User: The target is the biofilm growth-associated repressor.

Target sequence: MVGQIMRAMQNDQIVETNVMDLMQMKSRVIDVADVLKTLSHPDRLFVLCQLVDGEQGAGQLQSNSNLSQSAFSQHLTVLKKAGLVDIRKESQHVYYSLKDERVVSLISQLHNLYCH

Starting binder: SSEEEIISLLVEIYKLSLQAGDFEYMEEAMDRAADVVRNAKSPKEAIEGLKEIVEEVKEFKKAKEEAS

The predicted pose of the binder on its target:
Amino acid sequence: MVGQIMRAMQNDQIVETNVMDLMQMKSRVIDVADVLKTLSHPDRLFVLCQLVDGEQGAGQLQSNSNLSQSAFSQHLTVLKKAGLVDIRKESQHVYYSLKDERVVSLISQLHNLYCH
Amino acid sequence: SSEEEIISLLVEIYKLSLQAGDFEYMEEAMDRAADVVRNAKSPKEAIEGLKEIVEEVKEFKKAKEEAS
């Protein structure tokens, strides 16, 4: 029994490598899961679908979504905090884009389902 | 790959719960799916847990359709 425990401890390098690989995969897939949780609100999903083809101005996004300024601001704050969008400020204008390639790919798949 | 399969299962859970038309259920299903991934000790365990959620969401969706 003690010898078996000591052998398991001696395999720490291999175990640590496997743990590191699993933890790296977990980080990426947990980000996907958190994105999908944020997309459980239809207004947030619609805002993100508008960004699939590229950056959009805040005014255009709000107008297309039929949202009040306060509701739009709250949704974009949630999307930003979830790491789903980036913000670019240029003078008096605010622009939003999807955060990264994984978000783009995910939203594109959902967009195809909605739009047929 | 295991990563691709896990992502596909997460997307399937989302799509099925969206089709059921109940956003509260969808948010809860996605919470449970994220917890399965966070708590899994191997990719195989994550896949098995997510497949169980897929089946649960299919049953929920079927029940919602029969009630309408």
């Amino acid at each position: 029994m003690v010898g078996q425990i000591m052998r398991a401890m001696q395999n720490d390098q291999i175990v640590e490598t496997n743990v590191m690989d699993l933890m790296q995969m977990k980080s990426r897939v947990i980000d996907v899961a958190d994105v999908l949780k944020t997309l459980s609100h239809p207004d947030r999903l619609f805002v993100l679908c508008q960004l699939v083809d590229g950056e959009q101005g805040a005014g255009q996004l709000q107008s297309n979504s039929n949202l009040s300024q306060s509701a739009f601001s709250q949704h974009l704050t949630v999307l930003k905090k979830a790491g789903l969008v980036d913000i670019r400020k240029e003078s008096q204008h605010v622009y939003y884009s999807l955060k990264d390639e994984r978000v783009v790919s995910l939203i594109s798949q959902l967009h195809n389902l909605y739009c047929h | 790959s295991s990563e691709e399969e896990i992502i596909s299962l997460l997307v399937e859970i989302y799509k099925l719960s969206l089709q059921a038309g109940d956003f509260e259920y969808m948010e809860e299903a996605m919470d449970r799916a994220a917890d399965v991934v966070r708590n899994a000790k191997s990719p195989k365990e994550a896949i098995e847990g997510l497949k169980e959620i897929v089946e649960e969401v299919k049953e929920f969706k079927k029940a919602k359709e029969e009630a309408s």

Advisor: All structures and outcomes here come from a structural model, so they are plausible but untested predictions.

User: The binder's E27 only grazes the target's S40. Does E27→D give the target a stronger partner?

Advisor: Yes, a stronger partner is predicted, and the swap is kept. D27 forms a salt bridge with the target's K37, probably because the shorter side chain places its negative charge better.

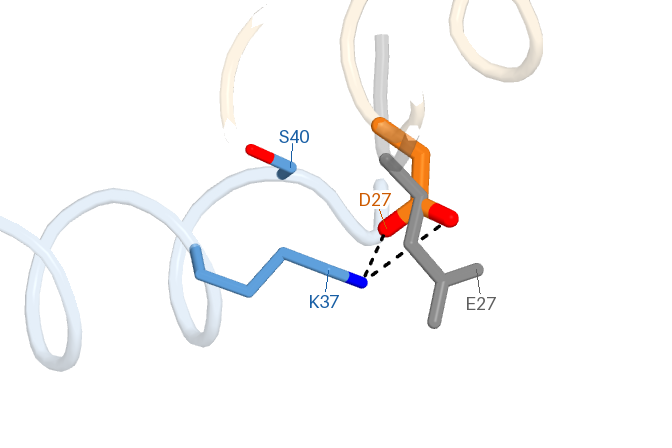
E27→D near the target's K37 and S40, with the old side chain gray, the new one orange and target residues blue. These views use one predicted model apiece and draw its polar contacts as dashes; the text counts only contacts that most of the models share.

User: I7, in the binder's first helix, rests against the target's V32. Does I7→T lose affinity?

Advisor: No, predicted affinity is preserved, but without a gain I7 stays. T7 touches the target's Q4 instead, and the binder's E3 stops packing against R28. The V32 contact seems dispensable here.

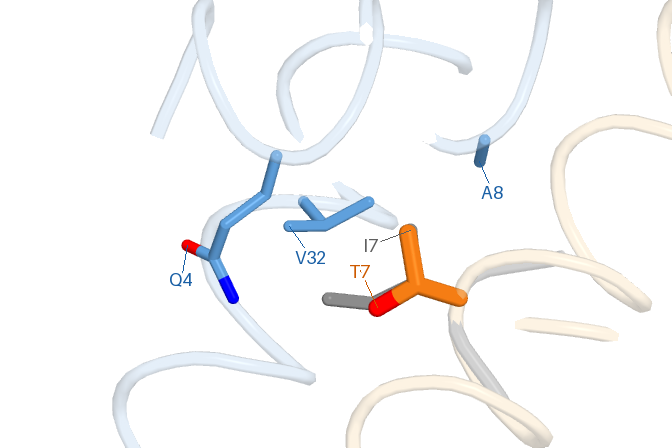
I7→T with the target's Q4, A8 and V32, the old binder overlaid on the new pose.

User: P43, in the third helix, touches the target's L22 and M25. State how P43→A alters the interaction.

Advisor: The modelled interaction is essentially unaltered, so P43 remains. Alanine retains only M25, suggesting that the L22 contact adds little.

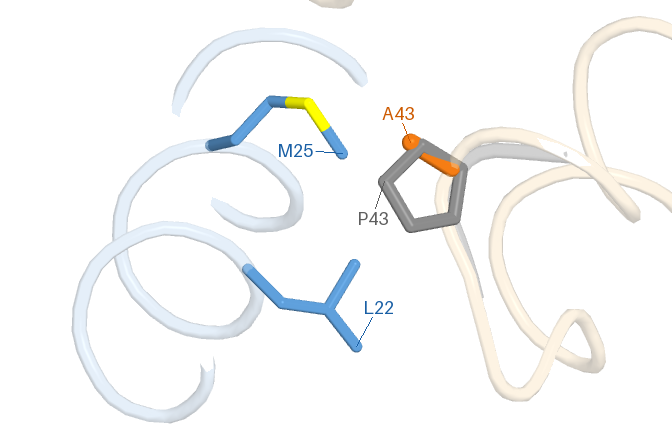
P43→A beside the target's L22 and M25.

User: The binder's V11 just brushes the target's L36. Does V11→F make a stronger partner than the best design so far?

Advisor: No, an equivalent one is predicted, and V11 stays. The ring packs against the target's L36 and L106, but the extra hydrophobic contact brings no clear benefit.

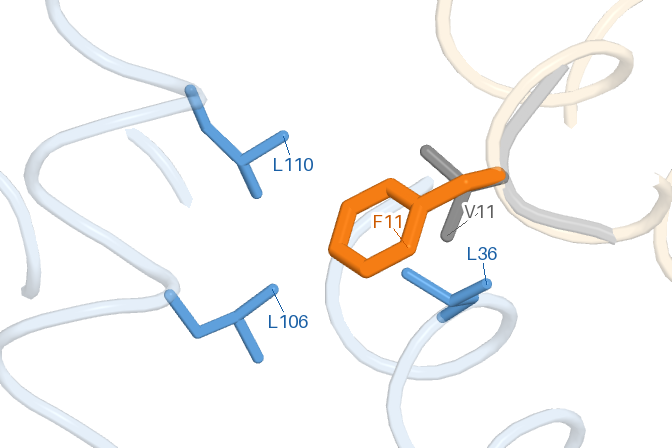
V11→F with the target's L36, L106 and L110.

User: N39, in the second helix, hardly touches the target's K26. Does N39→T cost affinity?

Advisor: No, computed affinity holds level, so N39 is retained. Threonine is just as marginal against K26, and neither side chain seems to contribute much.

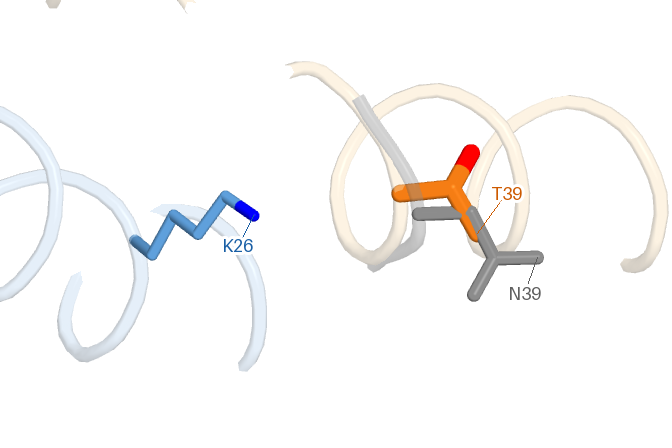
N39→T near the target's K26.

User: The binder's Y14 lies against the target's L36, L39 and L110 and hydrogen-bonds to the L39 backbone. How does Y14→M alter the interaction?

Advisor: It leaves the predicted interaction about the same, and Y14 stays. Methionine loses the hydrogen bond but touches all three leucines, while the binder's L18 picks up L110. Hydrophobic coverage may be what matters.

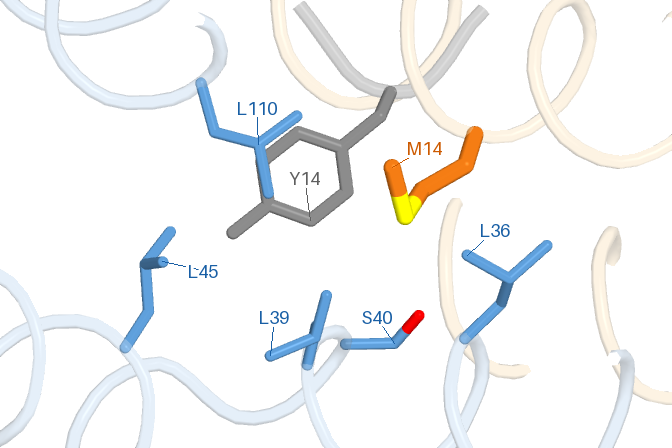
Y14→M among the target's L36, L39, S40, L45 and L110.

User: M26, in the second helix, sits against the target's S40. Does M26→L yield a stronger partner?

Advisor: Yes, the model predicts a stronger one, and L26 is carried forward. It still touches S40, so the contacts don't explain the gain. Leucine is less flexible and may cost less to hold in place.

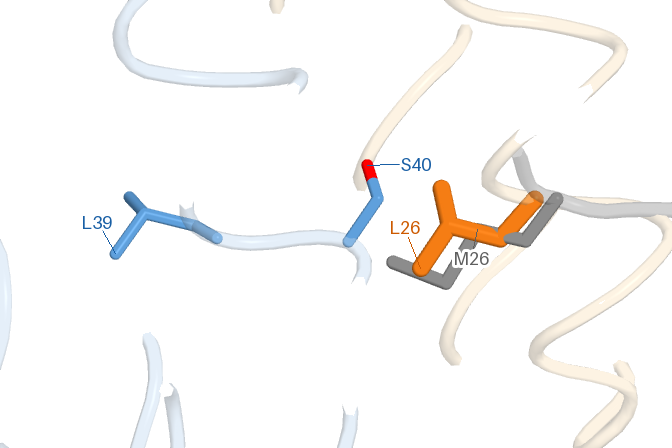
M26→L beside the target's L39 and S40.

User: The binder's F23 covers the target's S40, H41, P42, L45 and Y114. Does F23→W lose affinity?

Advisor: No, affinity is expected to be preserved, with no gain to displace F23. Tryptophan meets the same residues, so either aromatic ring appears to suit this patch.

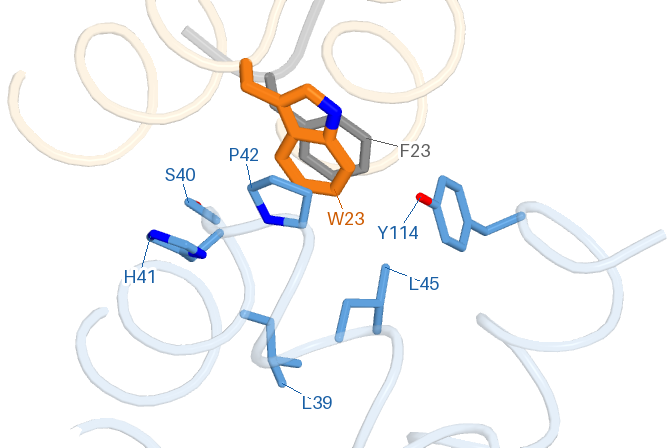
F23→W with the target's L39, S40, H41, P42, L45 and Y114.

User: Y14 still has its leucine contacts and its hydrogen bond to the target's L39. State what Y14→F does to the interaction.

Advisor: The computed interaction hardly changes, and tyrosine stays. Phenylalanine keeps the packing without the bond, again suggesting that the hydroxyl is optional. Elsewhere, the binder's D27 gains packing against the target's K37, and L18 loses L113.

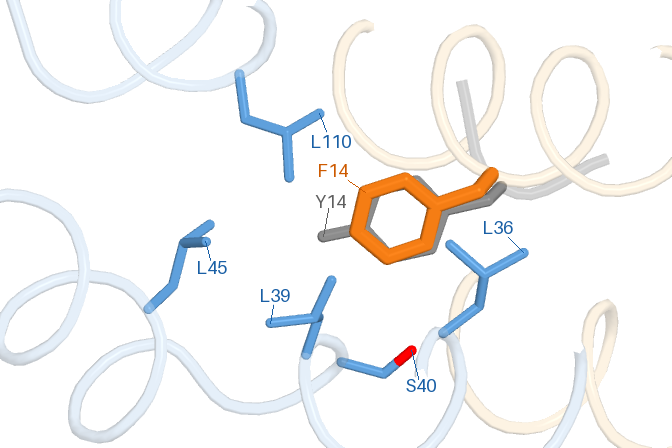
Y14→F among the target's L36, L39, S40, L45 and L110.

User: K15, in the first helix, leans on the target's L113. Does K15→L give a stronger partner?

Advisor: Yes, a stronger partner is predicted, so L15 joins the best design so far. It touches V2 and I5 near the target's N-terminus, while both it and the binder's L18 are out of contact with L113. An uncharged side chain probably suits these hydrophobic surroundings better.

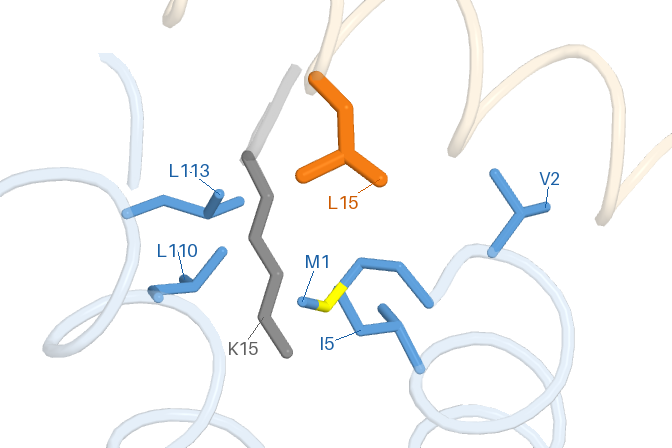
K15→L with the target's M1, V2, I5, L110 and L113.

User: The binder's I7 now touches the target's M6 and V32. Does I7→Y lose affinity?

Advisor: Yes, predicted affinity falls, and the swap is dropped. Tyrosine contacts the target's V29 and V32, and the binder's R38 loses a salt bridge to D34. Since the smaller threonine is tolerated, bulk is the likely problem.

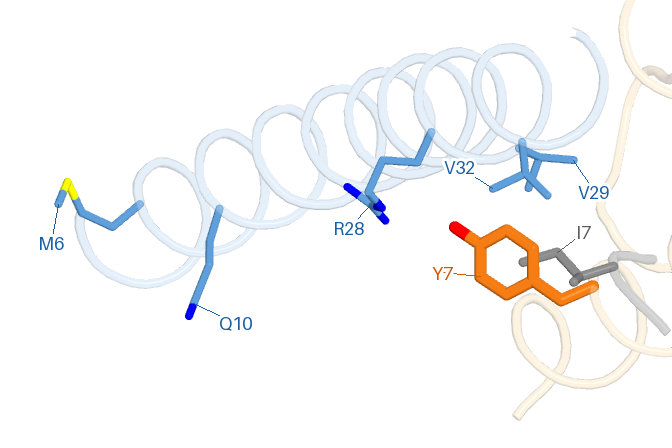
I7→Y with the target's M6, Q10, R28, V29 and V32.

User: The binder's I6 touches the target's V29, V11 touches V2 and I5, S17 has no steady partner, and F23 covers its patch around P42. How does I6→L + V11→L + S17→L + F23→W alter the interaction?

Advisor: The modelled interaction is enhanced, and all four are kept. L6 adds the target's M25, L11 moves to L36, L17 still lacks steady contact, and W23 holds the patch except L45. The binder's L10 gains V32 and its V37 gains K26 and I30, though R38 loses its bridge to D34.

Broader hydrophobic packing may be responsible, but no single swap can take the credit, and F23→W alone makes no clear difference in the earlier design.

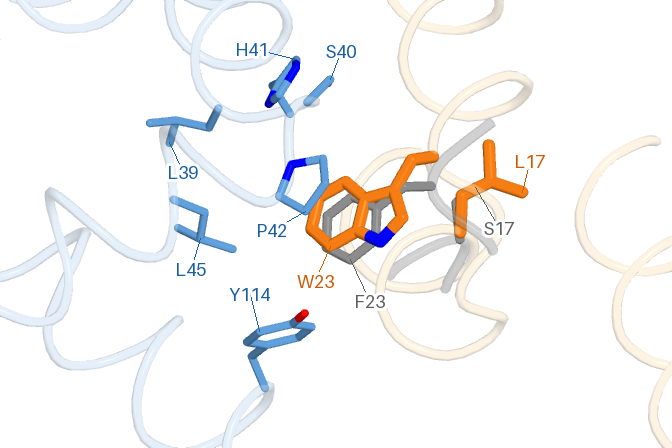
F23→W and S17→L with the target's L39, S40, H41, P42, L45 and Y114.

User: L10, in the first helix, fits against the target's V32 and A33. Does L10→F make a stronger partner?

Advisor: No, a weaker one is predicted, so L10 stays. The ring keeps A33 but trades V32 for V29, and the binder's D27 gains packing against K37. A rigid ring probably fits this stretch of target helix less well.

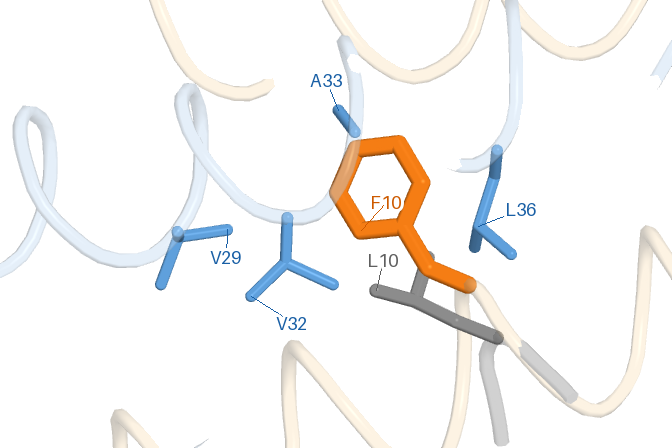
L10→F against the target's V29, V32, A33 and L36.

User: The binder's E3 touches the target's M25 and salt-bridges to R28, L11 touches L36, and L26 touches S40. R38 contacts I30 and makes a backbone hydrogen bond with K26. Does E3→N + L11→V + L26→V + R38→K lose affinity?

Advisor: Yes, a large loss is predicted, and none is kept. N3 touches the target's M25 and V29 but has no salt bridge, and V11 scarcely reaches L36. V26 keeps S40, while K38 keeps the arginine's contacts and adds a bridge to D34. The binder's L10 also loses V32, and V37 loses K26.

The missing charge pair, thinner packing and valine's poorer helix preference could all contribute, but their effects cannot be separated.

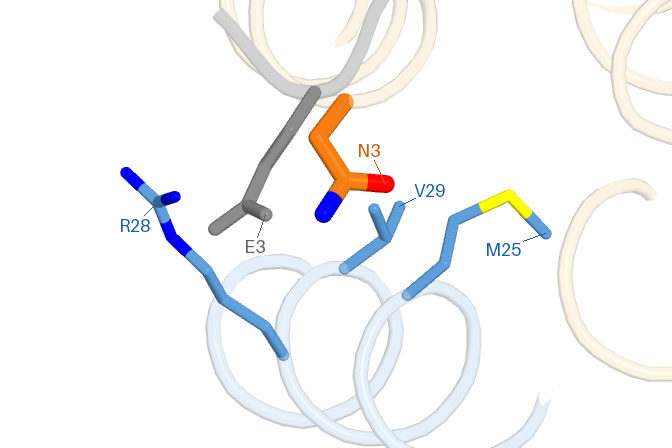
E3→N with the target's M25, R28 and V29.

User: The binder's L6 touches the target's M25 and V29, W23 covers S40, H41, P42 and Y114, L26 touches S40, and D27 pairs with K37. State how L6→I + W23→F + L26→P + D27→E alters the interaction.

Advisor: The predicted interaction is greatly diminished, so the set is discarded. I6 keeps only V29, F23 has no steady contact, P26 still touches S40, and E27 rests on K37 but bridges to the target's R44.

Proline may distort the second helix and dislodge F23, which packs well in earlier designs. With four swaps together, that remains a guess.

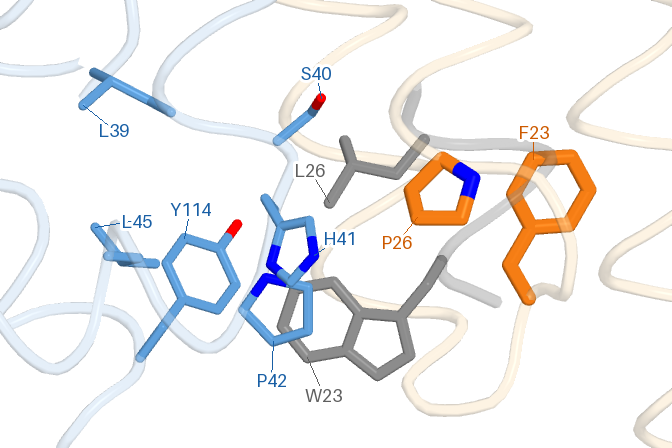
W23→F and L26→P with the target's L39, S40, H41, P42, L45 and Y114.

User: The binder's L6 lies across the target's M25 and V29. Does L6→F give a stronger partner than the best design so far?

Advisor: No, the model expects a weaker one, and L6 remains. Phenylalanine touches both residues, but the binder's E3 loses M25, while D27 gains packing against K37. The ring may crowd its neighbor.

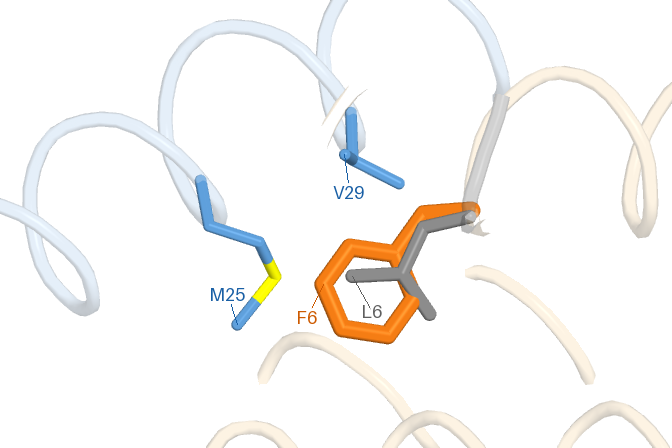
L6→F against the target's M25 and V29.

User: The binder's W23 spans the target's S40, H41, P42 and Y114. Does W23→I lose affinity?

Advisor: Yes, computed affinity drops, so W23 stays. Isoleucine reaches only S40, and new contacts from the binder's L10, L11 and Y14 apparently fail to compensate. This patch seems to need a broad ring.

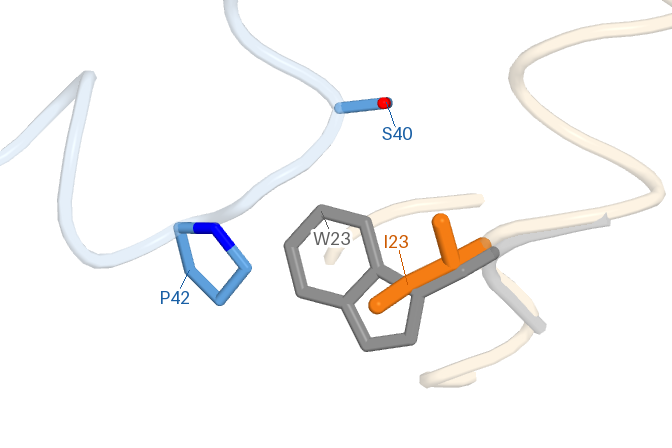
W23→I with the target's S40 and P42, the old binder overlaid on the new pose.

User: Which design is best overall, and what does this target want from a binder?

Advisor: The best carries I6→L + V11→L + K15→L + S17→L + F23→W + M26→L + E27→D. It is predicted to bind far better than the start, with a confidently modelled interface.

Final binder: SSEEELISLLLEIYLLLLQAGDWEYLDEAMDRAADVVRNAKSPKEAIEGLKEIVEEVKEFKKAKEEAS

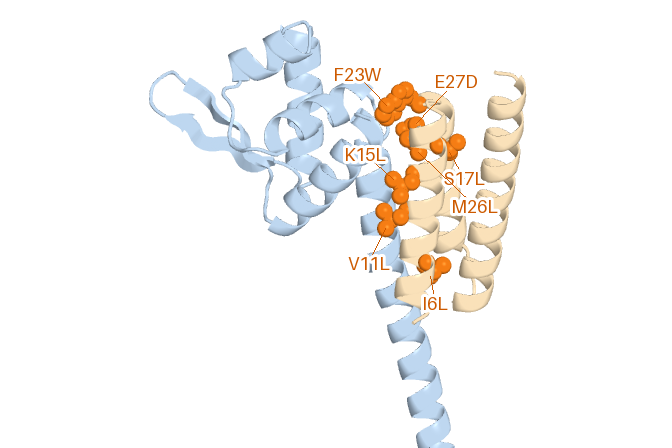
The whole final complex, with the target pale blue, the binder pale orange and side chains that differ from the start as orange spheres.

The predictions favor a hydrophobic first helix. The binder's L6, I7, L10 and L11 line the target's M25, V29, V32, A33 and L36. Position 14 covers L36, L39 and L110 about equally well as tyrosine, phenylalanine or methionine. Leucine is preferred to lysine at 15, where it meets the target's L113 in the final model, and the binder's L18 meets Y114.

In the second helix, they favor an aromatic ring at 23 over the target's S40 to P42, and leucine at 26. Acidic side chains complement the target's positive charges, with D27 and D31 pairing with K37, and the first helix's E3 with R28. The binder's R38 and A40 add backbone hydrogen bonds with K26, though these are not tested alone.

The predictions argue against aromatic rings at 6, 7 and 10, isoleucine at 23 and, less certainly, proline or valine at 26 or removing the charge at 3.